Engineer: The target is the conjugal transfer protein TraH from Phyllobacteriaceae: MIDAELVQQCANPRLAVEIVQQFVETIGVNDHLAVTVSQGDRTILVPRPTTVDEAVRVTREWIGKANVRVGLTQYPAGLGVTDPEQIDQNLFATCHNLRVGTELFGKVYRIGTKWYGNPRPEAFDDAIWAYGTGWFEGEQVFYAADPTDVEVAIPDRADRKDGAELGASASALATEDLPDEPVAAEDPNSAGIRIDLSRINAQQVSGDRLMLNSGSGPR

The starting design is a 67-residue minibinder: QEEKEERREERRELRRLLFKLFLKLLKEFMKENKNASDDDDDDDDDDLDYIKAILMSEFFQFMAKFQ

Backbone model:
Amino acid sequence: MIDAELVQQCANPRLAVEIVQQFVETIGVNDHLAVTVSQGDRTILVPRPTTVDEAVRVTREWIGKANVRVGLTQYPAGLGVTDPEQIDQNLFATCHNLRVGTELFGKVYRIGTKWYGNPRPEAFDDAIWAYGTGWFEGEQVFYAADPTDVEVAIPDRADRKDGAELGASASALATEDLPDEPVAAEDPNSAGIRIDLSRINAQQVSGDRLMLNSGSGPR
Amino acid sequence: QEEKEERREERRELRRLLFKLFLKLLKEFMKENKNASDDDDDDDDDDLDYIKAILMSEFFQFMAKFQ
């Protein structure tokens, strides 16, 4: 778990320390040089950077061609970038990466919370999903307006949630409309076998027609 | 109208469940593979954190198709 003192120094001060800790525990990578590159529905394996200069070089190489996530918070490096030269070493400094990542996550969390109409623990999971995918309710969330007056909830503690609620939900889903699932038990070996979709898709498609949707309020 | 809202809610609940299951499996994977390392040094070249980043990236790319 990330150190609370580091969070207080470096992260978005509008987020409670517990929120940042759970965000980093869930989405973060304990490798400040980590760079992930994806196009369409595939991750592109690039050599693991071992120096800051290498991490910057790899990021600059792929910006504009792919989705690039960097550092502790796996921050979307291309956000707001018009020239690869704007990528510099600061993006990989732990304190700075934490700050920009938690500022962006805070915006995403507020968007999700506004969709529910009140602070709800479920909004945290939706915000994690939206941060990871870049999408929320059919819109590109990083480009949406920031509802800066929205208050967010502190999520429930996630360390012991194998309780009846999760099991009951899984059981209810398992009994019905999707009988075709030869659902292997949650076997890590099965998860390790890749799902090779082998789809040649257009790179980073098309938010265009969805961008003008005024999804700032829940329905 | 009401059917559309129910379908959206079911889909959202399914995504939430899949995400929780993925995180649970990833946590167990990380836990089981961490014991192979004497992670008491900064110079630990453990690739495990990088593997986590790759798996998270792949999961989110896969799940983005359900938007």
């Amino acid at each position: 778990m990330i150190d609370a003192e580091l969070v207080q120094q470096c992260a978005n001060p509008r987020l409670a320390v517990e929120i940042v800790q759970q965000f980093v525990e869930t989405i973060g990578v304990n490798d400040h040089l980590a760079v992930t590159v994806s196009q369409g529905d595939r991750t592109i394996l690039v050599p693991r950077p071992t120096t800051v200069d290498e991490a910057v070089r790899v990021t600059r190489e792929w910006i504009g061609k792919a989705n690039v996530r960097v550092g502790l918070t796996q921050y979307p490096a291309g956000l707001g970038v018009t020239d690869p030269e704007q990528i510099d070493q600061n993006l990989f400094a732990t304190c700075h990466n934490l700050r920009v990542g938690t500022e962006l996550f805070g915006k995403v969390y507020r968007i999700g919370t506004k969709w529910y109409g009140n602070p709800r623990p479920e909004a945290f999971d939706d915000a994690i999903w939206a941060y990871g995918t870049g999408w929320f309710e059919g819109e590109q969330v990083f480009y949406a307006a920031d509802p800066t007056d929205v208050e967010v909830a502190i999520p429930d503690r996630a360390d012991r949630k194998d309780g009846a609620e999760l099991g009951a939900s899984a059981s209810a889903l398992a009994t019905e409309d999707l009988p075709d699932e030869p659902v292997a038990a949650e076997d890590p070996n099965s998860a390790g076998i890749r799902i090779d979709l082998s789809r040649i898709n257009a790179q980073q498609v098309s938010g265009d027609r969805l961008m003008l949707n005024s999804g700032s309020g829940p329905r | 109208q009401e059917e559309k809202e129910e379908r959206r809610e079911e889909r959202r609940e399914l995504r939430r469940l899949l995400f929780k299951l993925f995180l649970k499996l990833l946590k167990e994977f990380m836990k089981e593979n961490k014991n192979a390392s004497d992670d008491d040094d900064d110079d630990d070249d453990d690739d495990l954190d990088y593997i986590k980043a790759i798996l998270m990236s792949e999961f989110f790319q896969f799940m983005a198709k359900f938007q």

Where does it sit?

Analyst: All structures and binding changes here are computed predictions, not observations. The binder uses two helices. The first offers arginines and a lysine to target Asp125, Asp126 and Glu137, and leans on target Trp115 and Trp129. The second lays hydrophobic side chains against target Ile27, Gly132 and Thr133, and makes polar contacts along the target stretch from Ser38 to Arg48.

Engineer: Take the binder mutations Glu58Asp, Phe62Lys and Ala64Lys, in the second helix. Glu58 hydrogen-bonds to target Thr43, Phe62 has no regular partner, and Ala64 touches target Thr133. Do you estimate that they strengthen, weaken or preserve binding?

Analyst: Strengthen it, by this estimate, so this candidate becomes the running best. Asp58 keeps a bond to target Thr43, Lys62 bonds to the backbone of target Asp41, and Lys64 adds target Trp135. The lysines' reach may outweigh the hydrogen bonds lost at binder positions 57 and 61, though no single mutation can be credited.

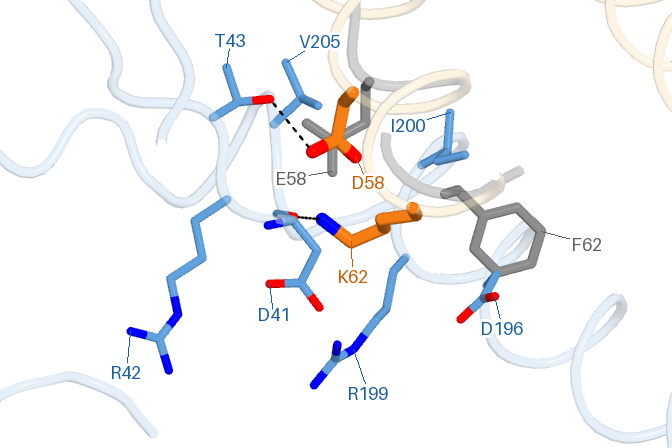
Glu58Asp and Phe62Lys near target Asp41, Arg42 and Thr43, with old side chains gray, new ones orange and target residues blue. Each close-up shows one of several predicted models, with close polar atoms joined by dashes; the text counts only contacts that most of the models share.

Engineer: In the same helix, Asp46 forms a salt bridge with target Arg48, while Leu55 has no lasting contact. Do Asp46Glu and Leu55Pro reduce affinity?

Analyst: Yes, predicted affinity decreases, and both are dropped. Glu46 loses the bridge and only grazes target Asn30, and binder Tyr50 loses its bond to the backbone of target Val46. Proline lacks the amide hydrogen a helix relies on, so it may distort this segment.

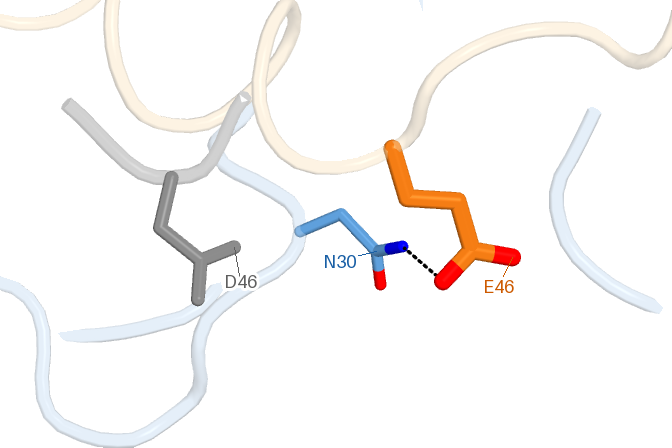
Asp46Glu beside target Asn30, with the old binder laid onto the new pose.

Engineer: Arg11, in the first helix, has no target partner; Met63, in the second, touches target Trp129 and Ile193. Would Arg11Ala with Met63Asn make a stronger or weaker binder?

Analyst: Neither; the prediction is comparable, and the running best stays. Asn63 retains only target Trp129, which binder Phe60 now also reaches. Methionine seems dispensable here.

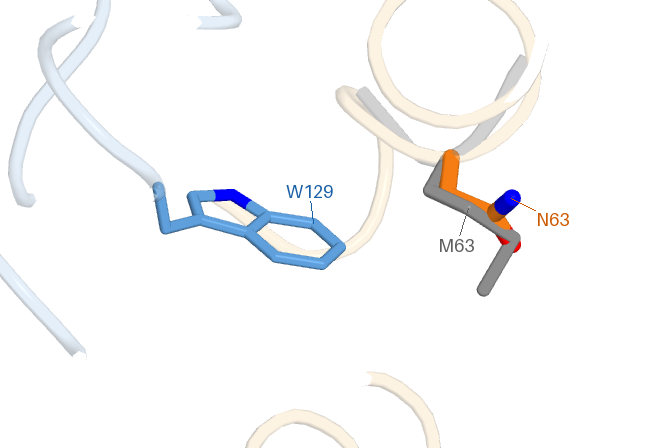
Met63Asn beside target Trp129, with the old binder overlaid on the new pose.

Engineer: Binder Arg16 hydrogen-bonds to target Tyr116, rests on target Asp125 and pairs with target Asp126. Leu21 has no partner, and Asp49 touches target Asn30. Would Arg16Thr, Leu21Phe and Asp49Pro tighten or loosen the grip?

Analyst: Neither, as modelled, so none is kept. Thr16 merely brushes the two target aspartates, Phe21 finds nothing, and Pro49 still meets target Asn30. New contacts from binder positions 46, 52 and 54 in the shifted pose may offset the lost salt bridge.

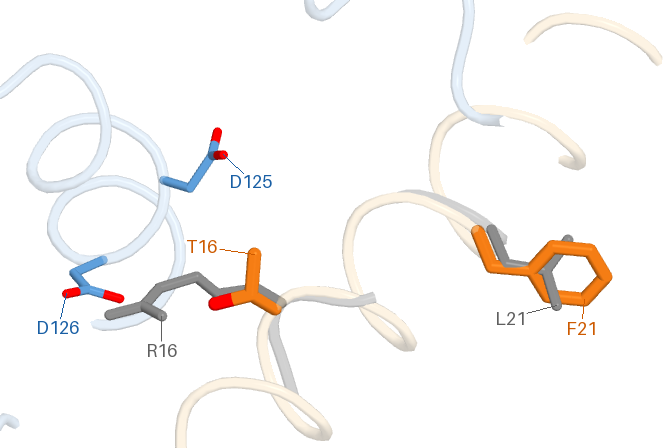
Arg16Thr and Leu21Phe with target Asp125 and Asp126, the old binder overlaid on the new pose.

Engineer: Binder Leu17 grazes target Ser169, and binder Asp47 pairs with target Arg48. Does a candidate with Leu17Phe and Asp47Tyr show enhanced affinity over the running best?

Analyst: No, computed affinity is comparable, and it is set aside. Phe17 lies against target Leu166 and Ser169, while Tyr47 gives up the salt bridge. Added packing and lost charge pairing may cancel.

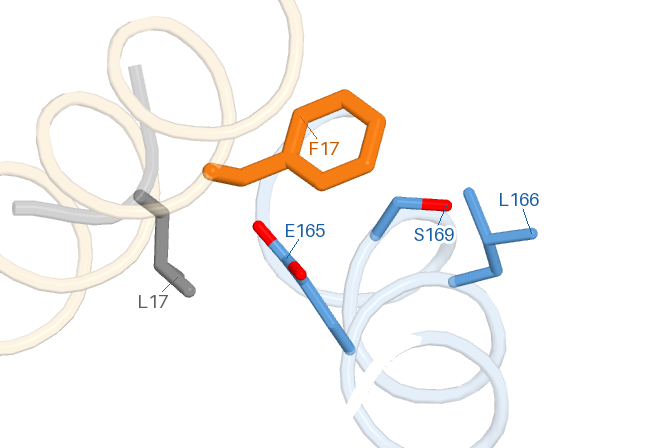
Leu17Phe near target Glu165, Leu166 and Ser169.

Engineer: Now Phe22Trp, Asp49Leu, Met56Phe and Phe60Leu. Phe22 has no stable contact, Asp49 touches target Asn30, Met56 touches target Ile27, and Phe60 rests on target Ile27, Gly132 and Thr133. Is binding up, down or flat?

Analyst: Far down in the prediction, so all are discarded. The binder cannot be placed reliably, leaving no new contacts to read. Positions 56 and 60 sit a helical turn apart, and reshaping both may spoil their shared fit around target Ile27, but the other mutations could contribute.

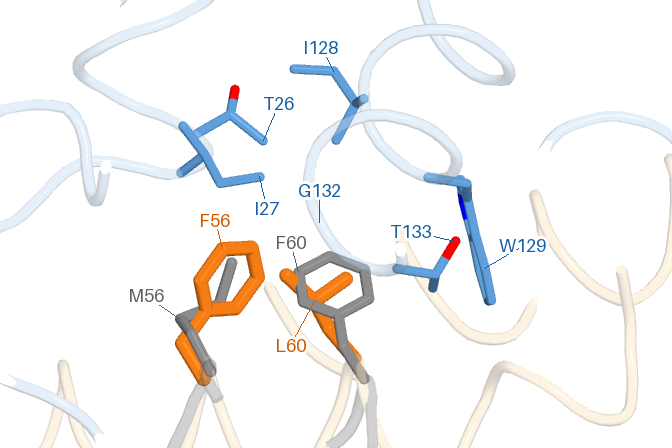
Phe60Leu and Met56Phe with target Ile27, Trp129, Gly132 and Thr133.

Engineer: Binder Glu5 and Asp42 lack partners, Ser57 touches target Thr36, and Gln61 touches target Ser38 and Asp41. What is your best estimate for Glu5Lys, Asp42Arg, Ser57Asn and Gln61Val: binding strengthened, weakened or preserved?

Analyst: Strengthened, by this estimate, and all four enter the running best. Asn57 stays on target Thr36, and Val61 sits against target Asp41 and Arg42. Binder Lys5 and Arg42 make no lasting contact. The shifted pose also separates binder Lys20 from target Lys161, so reduced repulsion may help, but the contacts give no clear explanation.

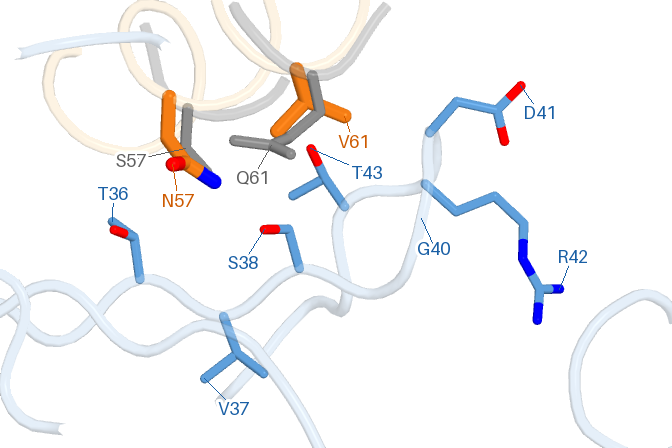
Gln61Val and Ser57Asn near target Thr36, Ser38, Asp41 and Arg42.

Engineer: Glu13, in the first helix, has no partner, and the binder's terminal Gln67 touches target Trp135. Do Glu13Ala and Gln67Asp reduce affinity?

Analyst: No, predicted affinity seems steady, and neither is adopted. Asp67 adds a hydrogen bond to the backbone of target Gly138, but binder Lys65 loses its salt bridge to target Asp41, possibly an even trade.

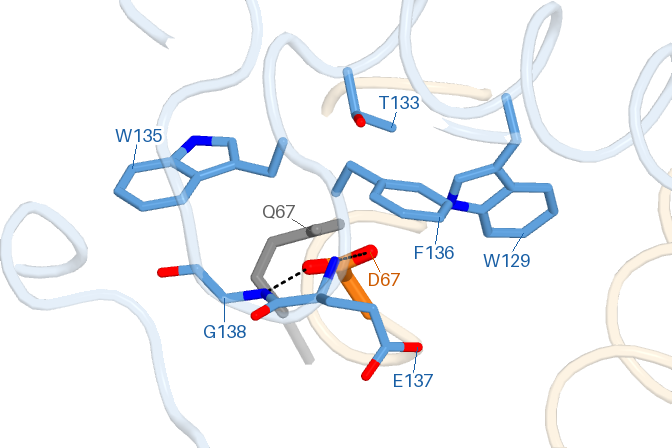
Gln67Asp near target Trp135, Glu137 and Gly138.

Engineer: In the first helix, Arg15 lies on target Trp129 and Asn33 has no regular contact. With Arg15Ile and Asn33Leu, would you call the binder stronger or weaker?

Analyst: Stronger, as predicted, and both carry forward. Ile15 keeps target Trp129, while Leu33 remains unengaged. As the pose shifts, binder Lys5, Arg8 and Glu9 all gain target Trp115, although binder Lys65 lets go of target Asp41. A compact hydrophobic side chain may suit the tryptophan ring and seat the helix better, but its effect is not isolated.

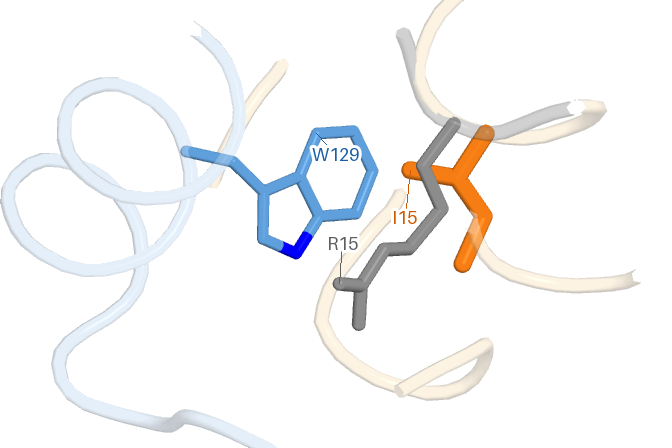
Arg15Ile against target Trp129, with the old binder overlaid on the new pose.

Engineer: Binder Asp46 now just brushes target Asp31 and Arg48, and Asn57 touches target Thr36. Would Asp46Glu and Asn57Phe tighten or loosen the grip?

Analyst: Likely neither, by the prediction, so the running best holds. Glu46 forms a salt bridge with target Arg48, and Phe57 reaches target Ile27, Arg69, Gln74 and Gly132. The contacts do not explain why this brings no gain.

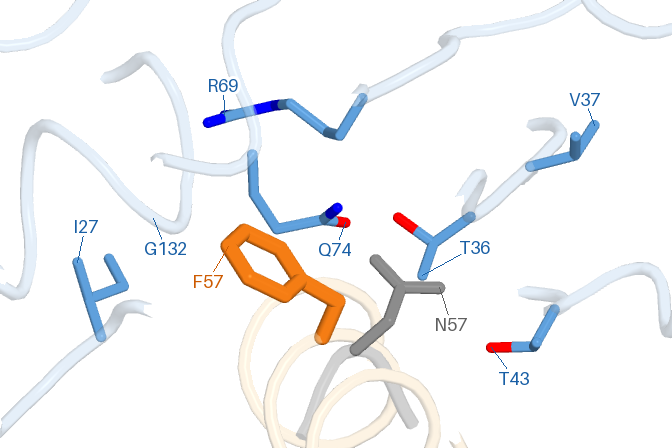
Asn57Phe among target Ile27, Thr36, Arg69, Gln74 and Gly132.

Engineer: Binder Leu23 rests on target Thr26, and Asp58 both packs against and bonds to target Thr43. Does the Leu23Ser and Asp58Ser candidate show enhanced affinity?

Analyst: No, expected affinity is diminished, and it is dropped. Ser23 hardly reaches target Thr26, and Ser58 keeps the hydrogen bond without the packing. Binder Met56 leaves target Ile27, and binder Lys5 and Arg8 leave target Trp115. Serine is probably too small at one or both positions.

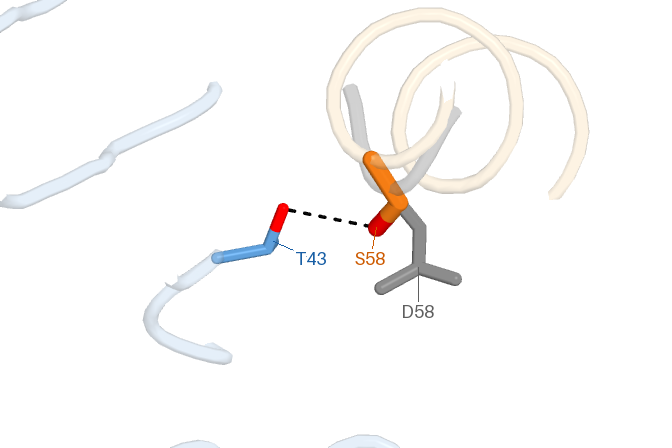
Asp58Ser beside target Thr43, with the old binder overlaid on the new pose.

Engineer: Binder Glu9 touches target Trp115, and Phe60 meets target Ile27, Trp129, Gly132 and Thr133. Up, down or flat after Glu9Tyr and Phe60Ile?

Analyst: Flat, as computed, and neither is retained. Tyr9 stays on target Trp115, and Ile60 keeps every partner except target Trp129. Position 60 apparently can do without an aromatic ring.

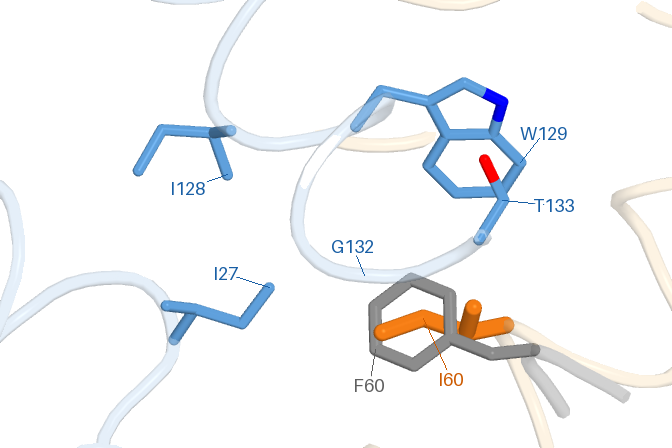
Phe60Ile among target Ile27, Trp129, Gly132 and Thr133.

Engineer: Binder Tyr50 nestles against target Ala34, Pro47, Arg48 and Pro49, and bonds to the backbones of target Val35 and Val46. Lys62 bonds to the backbone of target Asp41, and binder Lys20 currently has no firm contact. Would you estimate that Lys20Thr, Tyr50Asn and Lys62Pro strengthen, weaken or preserve binding?

Analyst: Weaken it greatly, by this estimate, so none survives. No trustworthy bound arrangement emerges. Removing the well-embedded tyrosine and putting proline in the second helix are both plausible causes.

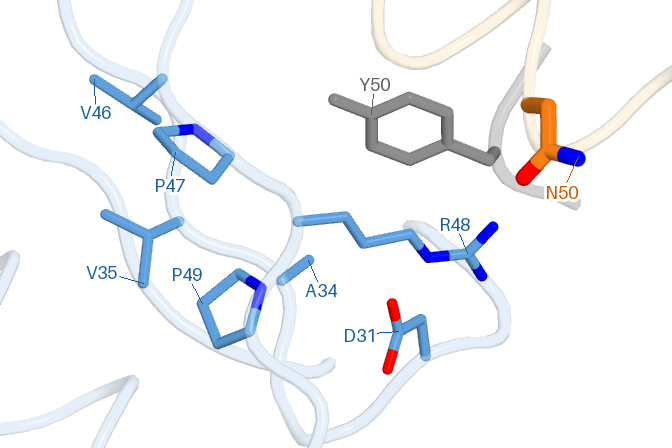
Tyr50Asn with target Ala34, Val35 and Val46 through Pro49.

Engineer: Binder Tyr50 has those same partners, Val61 touches target Ser38 and Asp41, and Met63 touches target Trp129. Do Tyr50Asp, Val61Ile and Met63Leu reduce affinity?

Analyst: Yes, modelled affinity decreases, and the running best is unchanged. Asp50 retains only target Arg48 and loses the backbone bonds. Ile61 adds target Arg42 and Thr43, and Leu63 adds target Thr133. That makes the missing tyrosine the likeliest cause, since aspartate has neither its broad ring nor its reach.

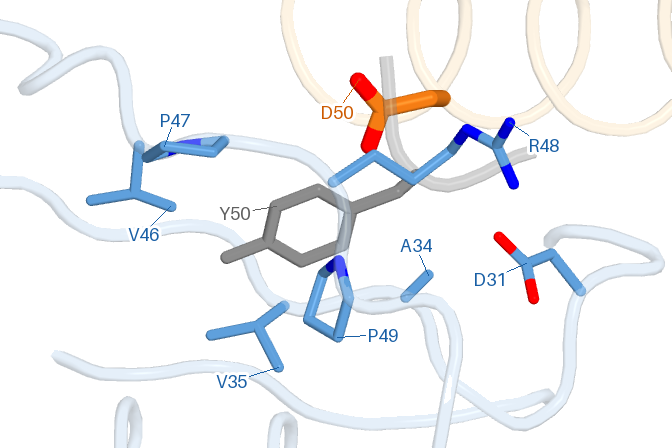
Tyr50Asp with target Ala34, Val35 and Val46 through Pro49.

Engineer: Consider Glu9Ala, Leu25Glu, Asp46Glu and Phe66Tyr. Glu9 touches target Trp115, Asp46 grazes target Asp31 and Arg48, and the other two lack steady partners. Stronger or weaker?

Analyst: Neither; predicted binding is comparable, so the candidate is left behind. Ala9 keeps target Trp115, Glu25 has no partner, Glu46 pairs with target Arg48, and Tyr66 reaches target Leu178 and Pro179. These additions may be too peripheral to matter.

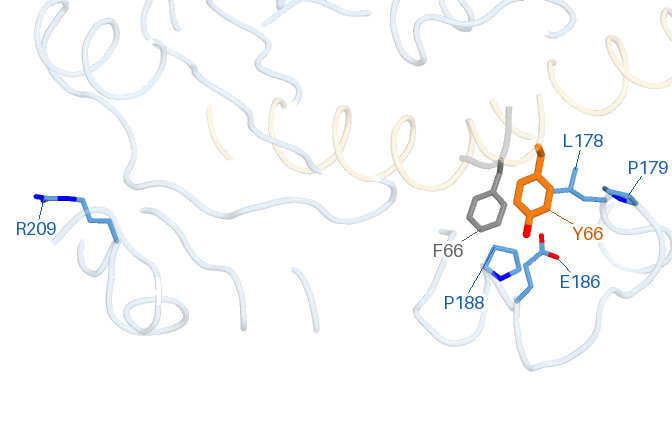
Phe66Tyr near target Leu178 and Pro179.

Engineer: Phe59, in the second helix, lies on target Trp129, and binder Gln67 on target Trp135. Do Phe59Tyr and Gln67Asp enhance affinity over the running best?

Analyst: Yes, predicted affinity is enhanced, and both are kept. Tyr59 only skims target Trp129, but Asp67 contacts target Trp129, Trp135, Phe136 and Glu137, and bonds to the backbones of target Glu137 and Gly138. A carboxylate suits the backbone amides of a loop. Yet Gln67Asp brings no gain alongside Glu13Ala, so any benefit may depend on Tyr59 or the other differences between those candidates.

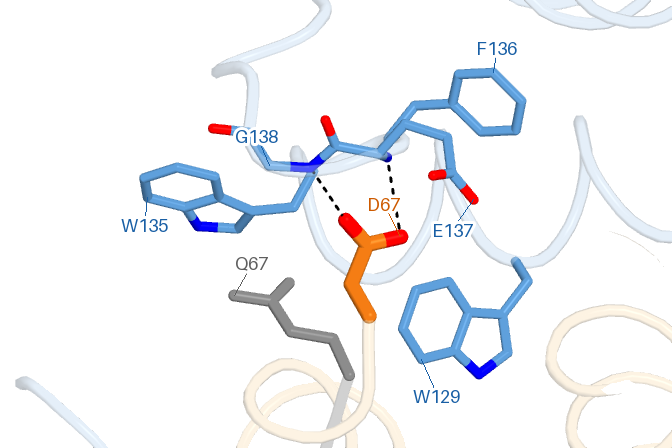
Gln67Asp beside target Trp129 and Trp135 through Gly138.

Engineer: Which design is best overall?

Analyst: That one, predicted to bind far better than the start, with a confidently modelled interface. It carries Glu5Lys, Arg15Ile, Asn33Leu, Asp42Arg, Ser57Asn, Glu58Asp, Phe59Tyr, Gln61Val, Phe62Lys, Ala64Lys and Gln67Asp.

Its sequence is: QEEKKERREERRELIRLLFKLFLKLLKEFMKELKNASDDDDRDDDDDLDYIKAILMNDYFVKMKKFD

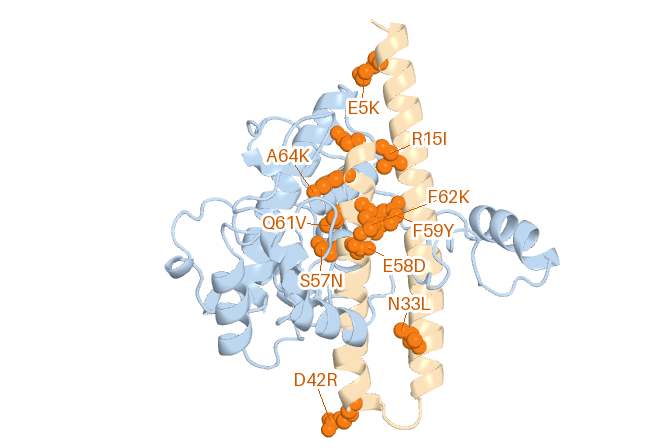
The whole final complex, with the target pale blue, the binder pale orange and side chains that differ from the start as orange spheres.

Engineer: What does this target want from a binder?

Analyst: The mutations come in groups, so individual roles are inferred. In the second helix, the predictions favor tyrosine at 50 for both packing and backbone bonds, and hydrophobic side chains at 56 and 60 against target Ile27. They favor aspartate at 58, valine at 61 and lysine at 62 along target Asp41 to Thr43, then lysine at 64 and aspartate at 67 by the target's Trp135 loop.

In the first helix, they favor hydrophobic side chains at 15, 19 and 23, facing target Trp129 and Thr26, while positions 5, 8, 9 and 12 gather around target Trp115. Binder Arg12 and Arg16 complement the target's acidic residues, though Arg16 seems replaceable.

They disfavor short polar residues at 50, serines at 23 and 58 together, and the candidate that reshapes 56 and 60 at once. Proline at 55 or 62 accompanies predicted losses, although it is tolerated at 49. Extra contacts alone, as at 17, 57 or 66, do not ensure better predicted binding.